# Mutating a nanobody against a high-potential iron-sulfur protein

The target was the high-potential iron-sulfur protein from Undibacterium.

Target sequence: MSLNRRTFVIRSVAGVAALTTCGFAIADDPQLLESDASAVEHGYKLDPSKVDKKKFPKYEAGQICGTCQLYEEKSKDMGGCALFPGKLVHVKAWCDAWG

Starting nanobody, numbered sequentially rather than by an antibody scheme: EVQLVESGGGLVQPGGSLRLSCAASGRTDSISIMAWFRQAPGQEREFVAGILLRRDVSLYADSVRGRFTNSRDNSKNTLYLQMNSLRAEDTAVYYCAALERLGSSGYTSVRDYDYWGQGTLVTVSS

Modelled complex:
């Protein structure tokens, strides 16, 4: 008699997934999506002309991620932003932490 | 050197509200982010909310977005956390933390923070 011992107990996904992502493979950081909750909250737009100026009245034309102090270039079009850890932002995008 | 002192913890019923305070003193002009972390028994300390001081931009963990709100007083040395619609899962010791230099590693990991308070207990129970 033998039992199949390949049944896998899936542990708490949030904790294990976060650890796995941070510890093993983060070579290809995903792009921040405009639909992501943090992106919506901070007014992140790939095209700054689409920023909701009623919600984000401090937006001014010419403000882009590429000129922001928090931006760290990774390629010609994309970079890291400390406000969105683990995500890539577009150099011509905007968010409410621009400065 | 920065010193952080939390207050405002206590016992509250589910659905209730509580406001935490974190008073900062010392050389606070170098702080980029003040934040709240929490630790439930048997769990790792986790990021809850914070504020990027020079831009006055609030940051929230997904689990509290919409229920918790950061604010600070005009002196900018006291961070508040308004906690509404509290749930049993919010029971934890809440720690204030301060991060001097925001770098590419971000702001959600315990090891990113340079200064910590001693914590204030929040218990959400009937």
């Amino acid at each position: 008699m033998s039992l199949n011992r390949r049944t896998f107990v899936i542990r708490s996904v949030a904790g294990v997934a976060a650890l796995t992502t941070c510890g093993f493979a983060i070579a290809d950081d995903p792009q921040l999506l405009e639909s992501d909750a943090s992106a919506v909250e901070h007014g992140y737009k790939l095209d700054p002309s689409k920023v909701d100026k009623k919600k984000f009245p401090k937006y001014e034309a010419g403000q882009i991620c590429g000129t922001c102090q928090l931006y760290e270039e990774k390629s010609k079009d994309m970079g890291g932003c400390a406000l969105f850890p683990g995500k890539l932002v577009h150099v011509k995008a905007w968010c409410d932490a621009w400065g | 050197e920065v010193q952080l002192v939390e207050s405002g913890g206590g016992l509250v019923q589910p659905g209730g509200s509580l406001r935490l305070s974190c008073a900062a003193s010392g050389r606070t002009d170098s702080i980029s982010i003040m934040a709240w972390f929490r630790q439930a028994p048997g769990q790792e300390r986790e990021f809850v909310a914070g504020i990027l001081l020079r831009r006055d931009v609030s940051l929230y963990a997904d689990s509290v977005r919409g229920r918790f709100t950061n604010s600070r007083d005009n002196s900018k040395n006291t961070l508040y956390l308004q906690m509404n619609s509290l749930r049993a899962e919010d029971t934890a010791v809440y720690y204030c933390a301060a991060l001097e230099r925001l770098g590419s590693s971000g702001y959600t990991s315990v090891r990113d923070y340079d200064y910590w308070g001693q914590g204030t207990l929040v218990t959400v129970s009937s």

Every structure and effect on binding described here was computed, not measured.

Trial 1. Carrying valine 57 to histidine and glycine 106 to proline, the binder formed a far weaker predicted interaction than the starting design, which remained the current lead. In CDR2, Val57 had rested against target Asp96 and Ala97, while Gly106 in CDR3 had grazed target Ala82 and Pro85. No reliable pose emerged, so crowding by histidine or loop strain from proline could only be suspected.

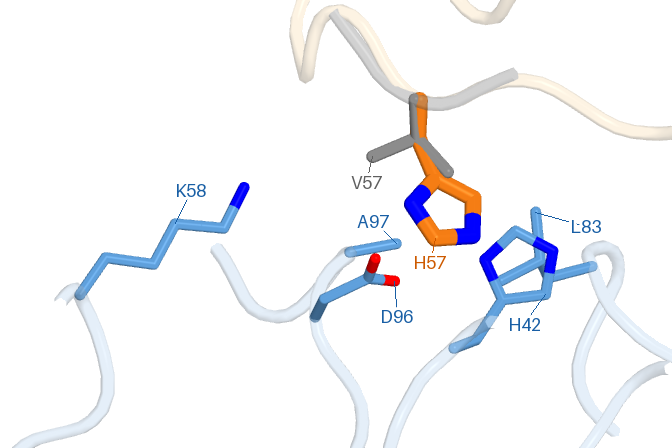
Valine 57 to histidine, overlaid on the earlier pose near target Asp96 and Ala97, with the old side chain gray, the new one orange and target residues blue. Each close-up shows one of several predicted models, with close polar atoms joined by dashes; the text goes by what most predictions agree on, which may be fewer bonds.

Trial 2. With glycine 106 to tyrosine and tyrosine 107 to phenylalanine in place, the binder was predicted to underperform the current lead. Tyr107 had leaned on target Leu83, and phenylalanine preserved its ring. Replacing the flexible glycine was the more drastic change, but the mutant's placement was too uncertain to assign blame.

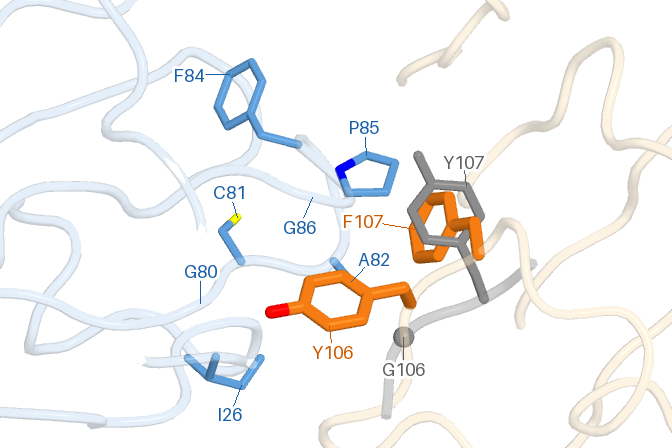
Glycine 106 to tyrosine and tyrosine 107 to phenylalanine, with target Ala82, Phe84 and Pro85.

Trial 3. The mutant combining leucine 52 to threonine with serine 105 to leucine was expected to bind less avidly than the current lead. Leu52 had only brushed target Leu70 and Ala97, and Ser105 target Pro85. These faint contacts did not explain the loss, and the mutant gave no dependable pose.

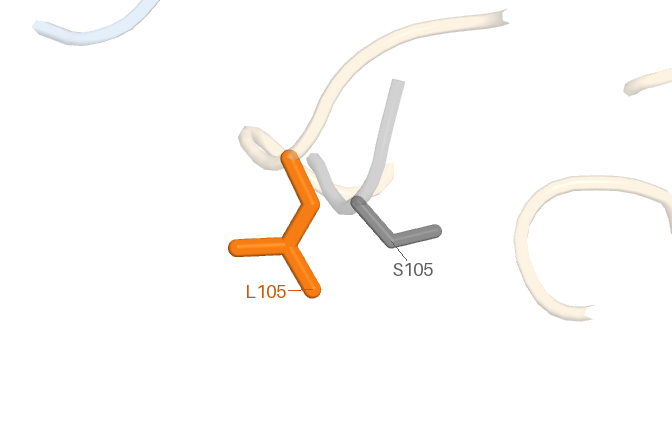
Serine 105 to leucine, with no target residue close enough to draw.

Trial 4. Under leucine 102 to alanine and serine 105 to threonine, predicted affinity fell far below that of the current lead. Leu102 had sat against target Ala82, which a shorter alanine might not have reached. The modelled complex was unreliable, however, and threonine's added branch could also have mattered.

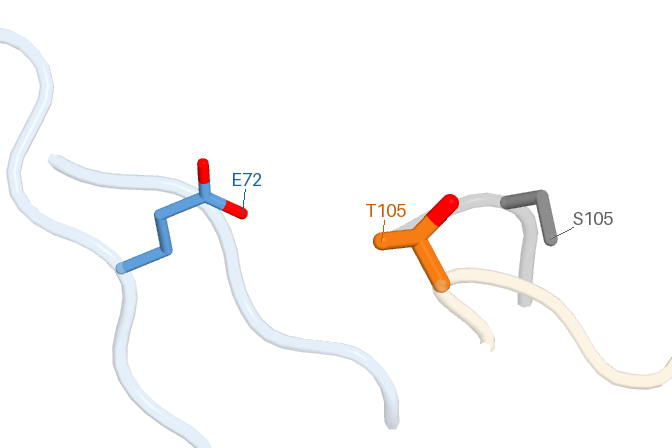
Serine 105 to threonine, overlaid on the earlier pose near target Glu72.

Trial 5. Carrying glycine 103 to asparagine, serine 105 to alanine and tyrosine 107 to phenylalanine, the binder roughly matched the current lead in predicted strength. In a shifted pose, Phe107 covered target Ala82 as well as Leu83, Asn103 made only glancing contacts, and Ala105 made no steady ones. Binder Ser104 gained a backbone-to-backbone hydrogen bond with target Gln69 and contact with Glu72, but binder Arg65 and Leu102 lost their packing against target Glu41 and Ala82, respectively. Gains and losses seemingly cancelled, and the mutations were not kept.

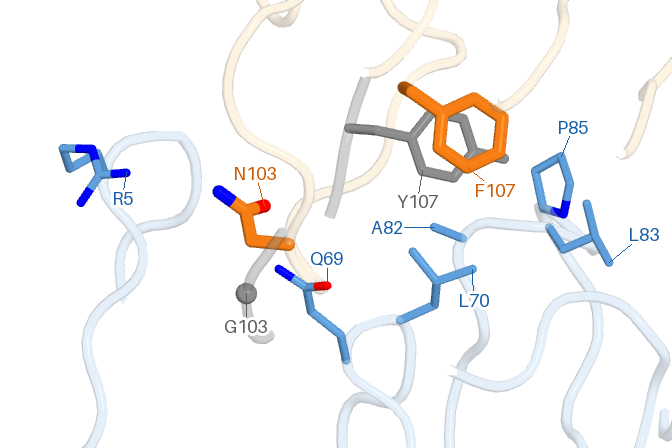
Tyrosine 107 to phenylalanine and glycine 103 to asparagine, with target Gln69, Leu70, Ala82 and Leu83.

Trial 6. With valine 57 to histidine and serine 105 to leucine in place, the binder was predicted to fall far short of the current lead. It could not be placed reliably. Both His57 variants had now fared very poorly, suggesting that compact valine better suited target Asp96 and Ala97, although neither tested histidine alone.

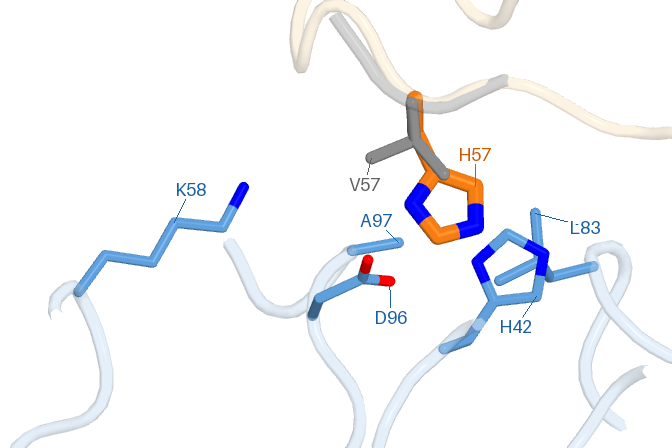
Valine 57 to histidine, overlaid on the earlier pose among target His42, Lys58, Asp96 and Ala97.

Trial 7. The mutant with leucine 52 to isoleucine and leucine 59 to asparagine was expected to bind less avidly than the current lead. Leu59 had made a hydrophobic contact with target Leu83, for which a polar amide was plausibly a poor substitute. Without a clear pose, the altered branching at position 52 remained another possible cause.

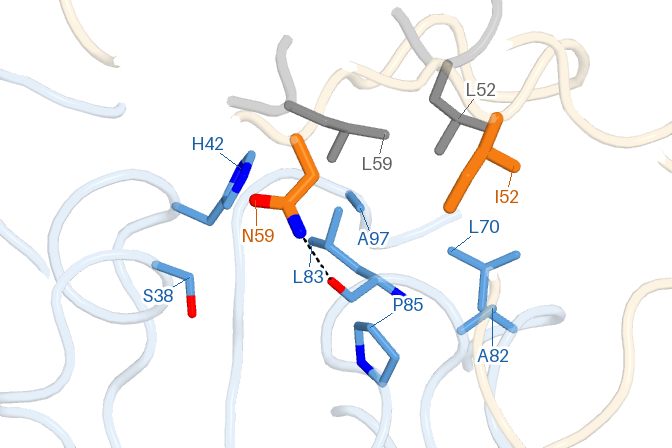
Leucine 59 to asparagine and leucine 52 to isoleucine, with target Leu70, Leu83 and Ala97.

Trial 8. Under valine 57 to asparagine and tyrosine 107 to alanine, computed affinity dropped steeply from that of the current lead. No convincing complex emerged. One mutation put a polar group where valine had met target Asp96 and Ala97, and the other removed the ring lying on target Leu83, so two contact patches may have suffered together.

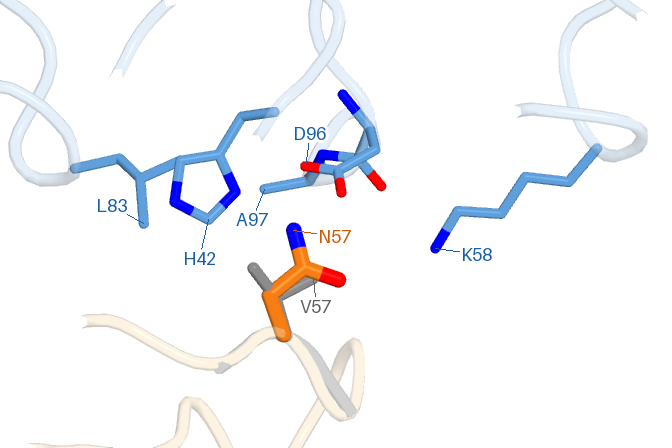
Valine 57 to asparagine, overlaid on the earlier pose near target Asp96 and Ala97.

Trial 9. Carrying leucine 52 to phenylalanine and leucine 59 to tyrosine, the binder formed a much weaker modelled interaction than the current lead. The leucines had faced target Leu70, Ala97 and Leu83. Two rigid rings may have fitted this nonpolar surface poorly, though the pose was too uncertain to show a clash.

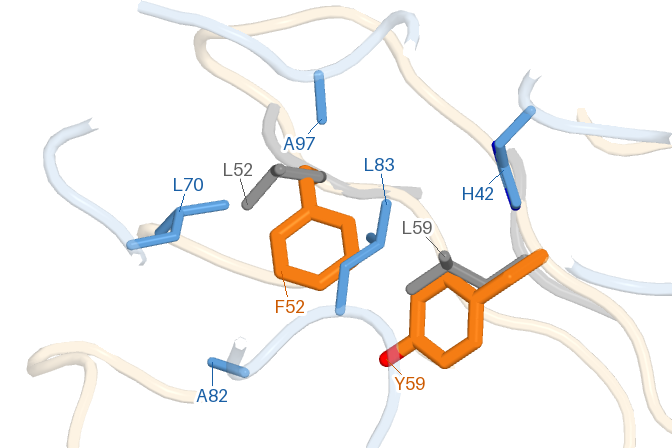
Leucine 59 to tyrosine and leucine 52 to phenylalanine, overlaid on the earlier pose near target Leu70, Leu83 and Ala97.

Trial 10. With arginine 55 to phenylalanine, serine 58 to leucine and glycine 106 to tyrosine in place, the binder was predicted to underperform the current lead badly. Arg55 had hydrogen-bonded to target Gln69 and lain along Ala97 and Gly99, whereas Ser58 had merely skimmed target Glu41 and His42. Phenylalanine's side chain lacked arginine's hydrogen-bond donors, but three changes and an unresolved pose left the cause open.

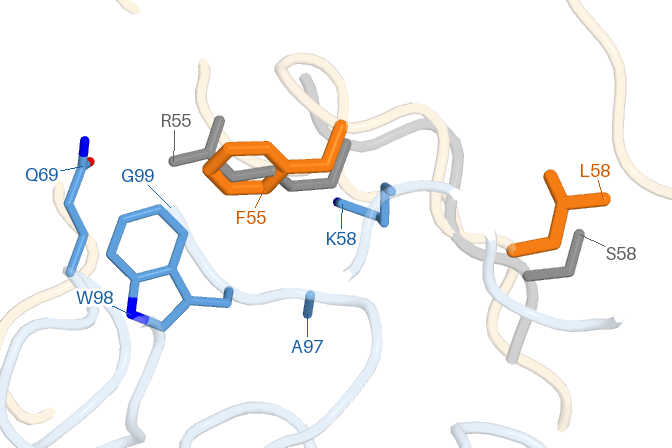
Arginine 55 to phenylalanine and serine 58 to leucine, with target Gln69, Ala97 and Gly99.

Trial 11. The mutant pairing arginine 55 to glycine with leucine 102 to alanine was expected to bind far less avidly than the current lead. Both mutations cut back side chains that had touched the target, Arg55 at Gln69, Ala97 and Gly99, and Leu102 at Ala82. Lost contact was a likely explanation, though no trustworthy pose confirmed it.

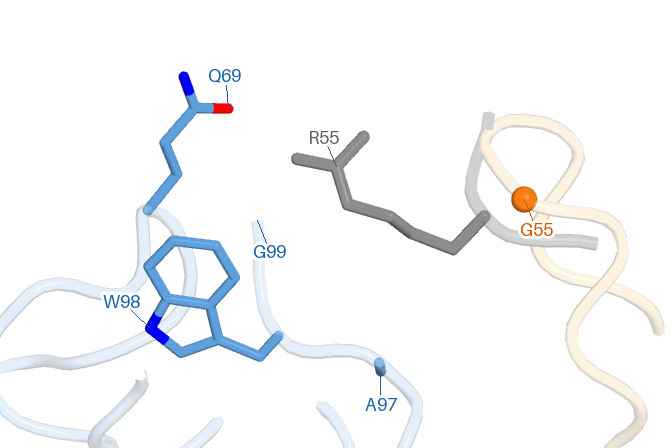
Arginine 55 to glycine, overlaid on the earlier pose near target Gln69, Ala97 and Gly99.

Trial 12. Under tyrosine 107 to phenylalanine and threonine 108 to tyrosine, predicted affinity went up, and this mutant became the current lead. Thr108 had made no lasting contact, whereas Tyr108 lay against target Leu83 and Pro85 and hydrogen-bonded to the Leu83 backbone. Phe107 reached target Leu70 and Ala82 besides Leu83. As the pose shifted, binder Arg55 and Ser104 gained hydrogen bonds to the backbones of target Asp96 and Gln69, respectively, while Arg55 lost its packing with target Ala97, and Leu102 with Ala82. Broader aromatic coverage of the nonpolar patch probably helped, but neither mutation was tested alone.

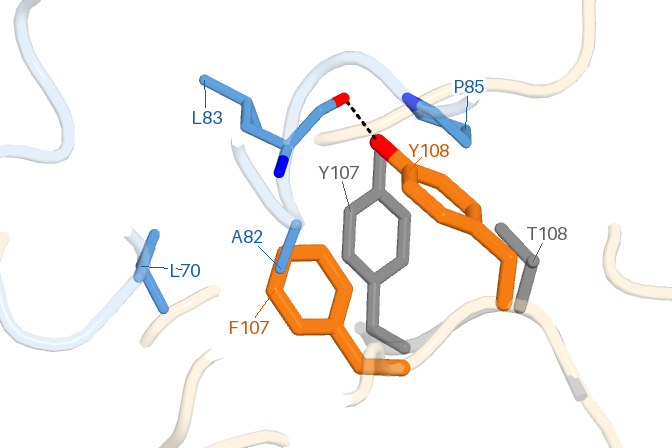
Tyrosine 107 to phenylalanine and threonine 108 to tyrosine, with target Leu70, Ala82, Leu83 and Pro85.

Trial 13. Carrying leucine 52 to serine and glycine 103 to leucine, the binder formed a far weaker predicted interaction than the current lead. In that lead, Leu52 rested on target Ala97 and Gly103 grazed target Gln69, Leu70 and Ala82. Serine may have surrendered a hydrophobic contact, or leucine crowded the loop, but no credible pose settled the matter.

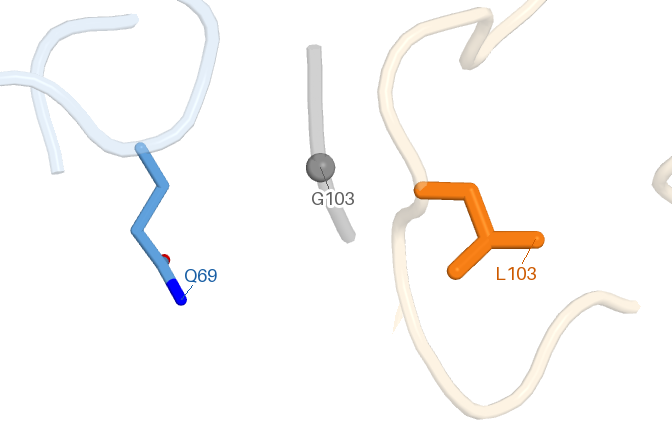
Glycine 103 to leucine, overlaid on the earlier pose near target Gln69.

Trial 14. With aspartate 56 to arginine, leucine 102 to glutamate and serine 104 to leucine in place, the binder was predicted to outbind the current lead, and all three were kept. Leu104 gave up serine's contacts with target Gln69 and Glu72 and took over the packing against Leu70 from position 102, where glutamate now only brushed it. Binder Arg55 settled against target Leu70 and Ala97, trading hydrogen bonds to the Asp96 and Trp98 backbones for one to that of Ala97. This repacking may have outweighed the repulsion expected between the new Arg56 and nearby target Lys58.

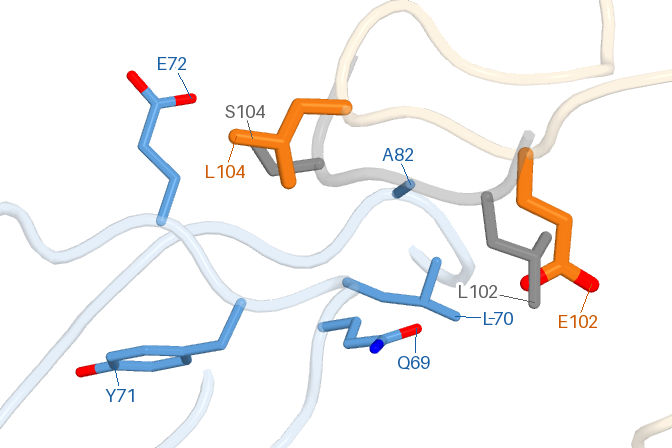
Serine 104 to leucine and leucine 102 to glutamate, with target Gln69, Leu70 and Glu72.

Trial 15. The mutant with arginine 55 to glycine and leucine 59 to tyrosine was expected to bind far less avidly than the current lead. Arg55 had lain across target Leu70, Ala97 and Gly99, hydrogen-bonding to the backbones of the latter two and, through its own backbone, to target Lys58. In the shifted pose, Gly55 scarcely reached Lys58, while Tyr59 retained the contact with target Leu83. This pointed to the missing arginine as the likelier cause.

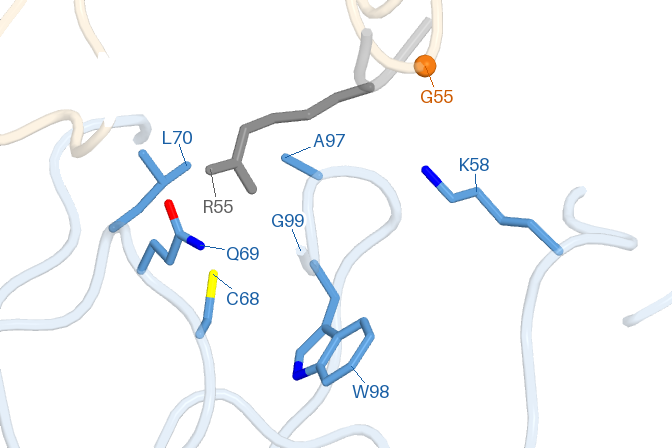
Arginine 55 to glycine, with target Lys58, Leu70, Ala97 and Gly99.

Trial 16. Under aspartate 29 to phenylalanine and leucine 99 to alanine, computed affinity rose above that of the current lead, and both mutations were kept. Neither binder position, 29 in CDR1 or 99 in CDR3, touched the target consistently before or after, so the contacts did not explain the gain.

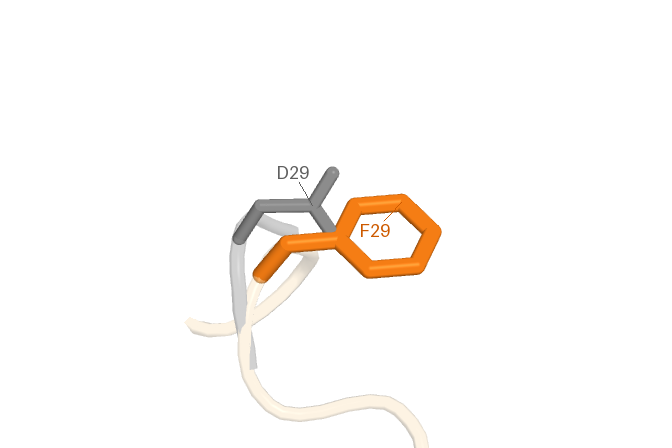
Aspartate 29 to phenylalanine, with no target residue close enough to draw.

The best design combined the mutations of trials 12, 14 and 16. Its interface was modelled with confidence, and its predicted binding far surpassed that of the starting nanobody.

Final sequence: EVQLVESGGGLVQPGGSLRLSCAASGRTFSISIMAWFRQAPGQEREFVAGILLRRRVSLYADSVRGRFTNSRDNSKNTLYLQMNSLRAEDTAVYYCAAAEREGLSGFYSVRDYDYWGQGTLVTVSS

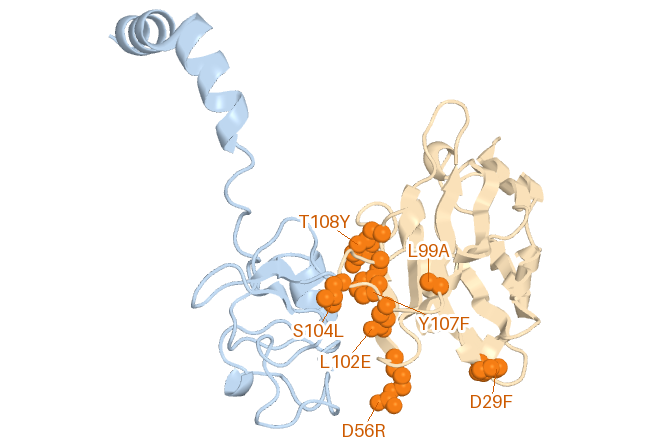
The final complex, with the target pale blue, the binder pale orange and side chains that differ from the start as orange spheres.

The predictions favored a binder that covered target Leu70, Ala82, Leu83 and Pro85 with nonpolar side chains while hydrogen-bonding to the target's backbone. CDR3 did this with aromatic Phe107 and Tyr108, the latter also bonding to Leu83. In CDR2, the favored set was a long, hydrogen-bonding Arg55 at target Ala97 and Gly99, a compact Val57 against Asp96 and Ala97, and an aliphatic Leu59 against Leu83. Framework Tyr60 and Arg65, never varied, met the target helix at Glu41, where the arginine's positive charge supplied a salt bridge.

The predictions disfavored variants that replaced binder Arg55, Leu52 or Leu59, made position 57 polar, or put proline or tyrosine in place of Gly106. Because every trial combined mutations, these preferences were inferences from combinations rather than effects of single residues.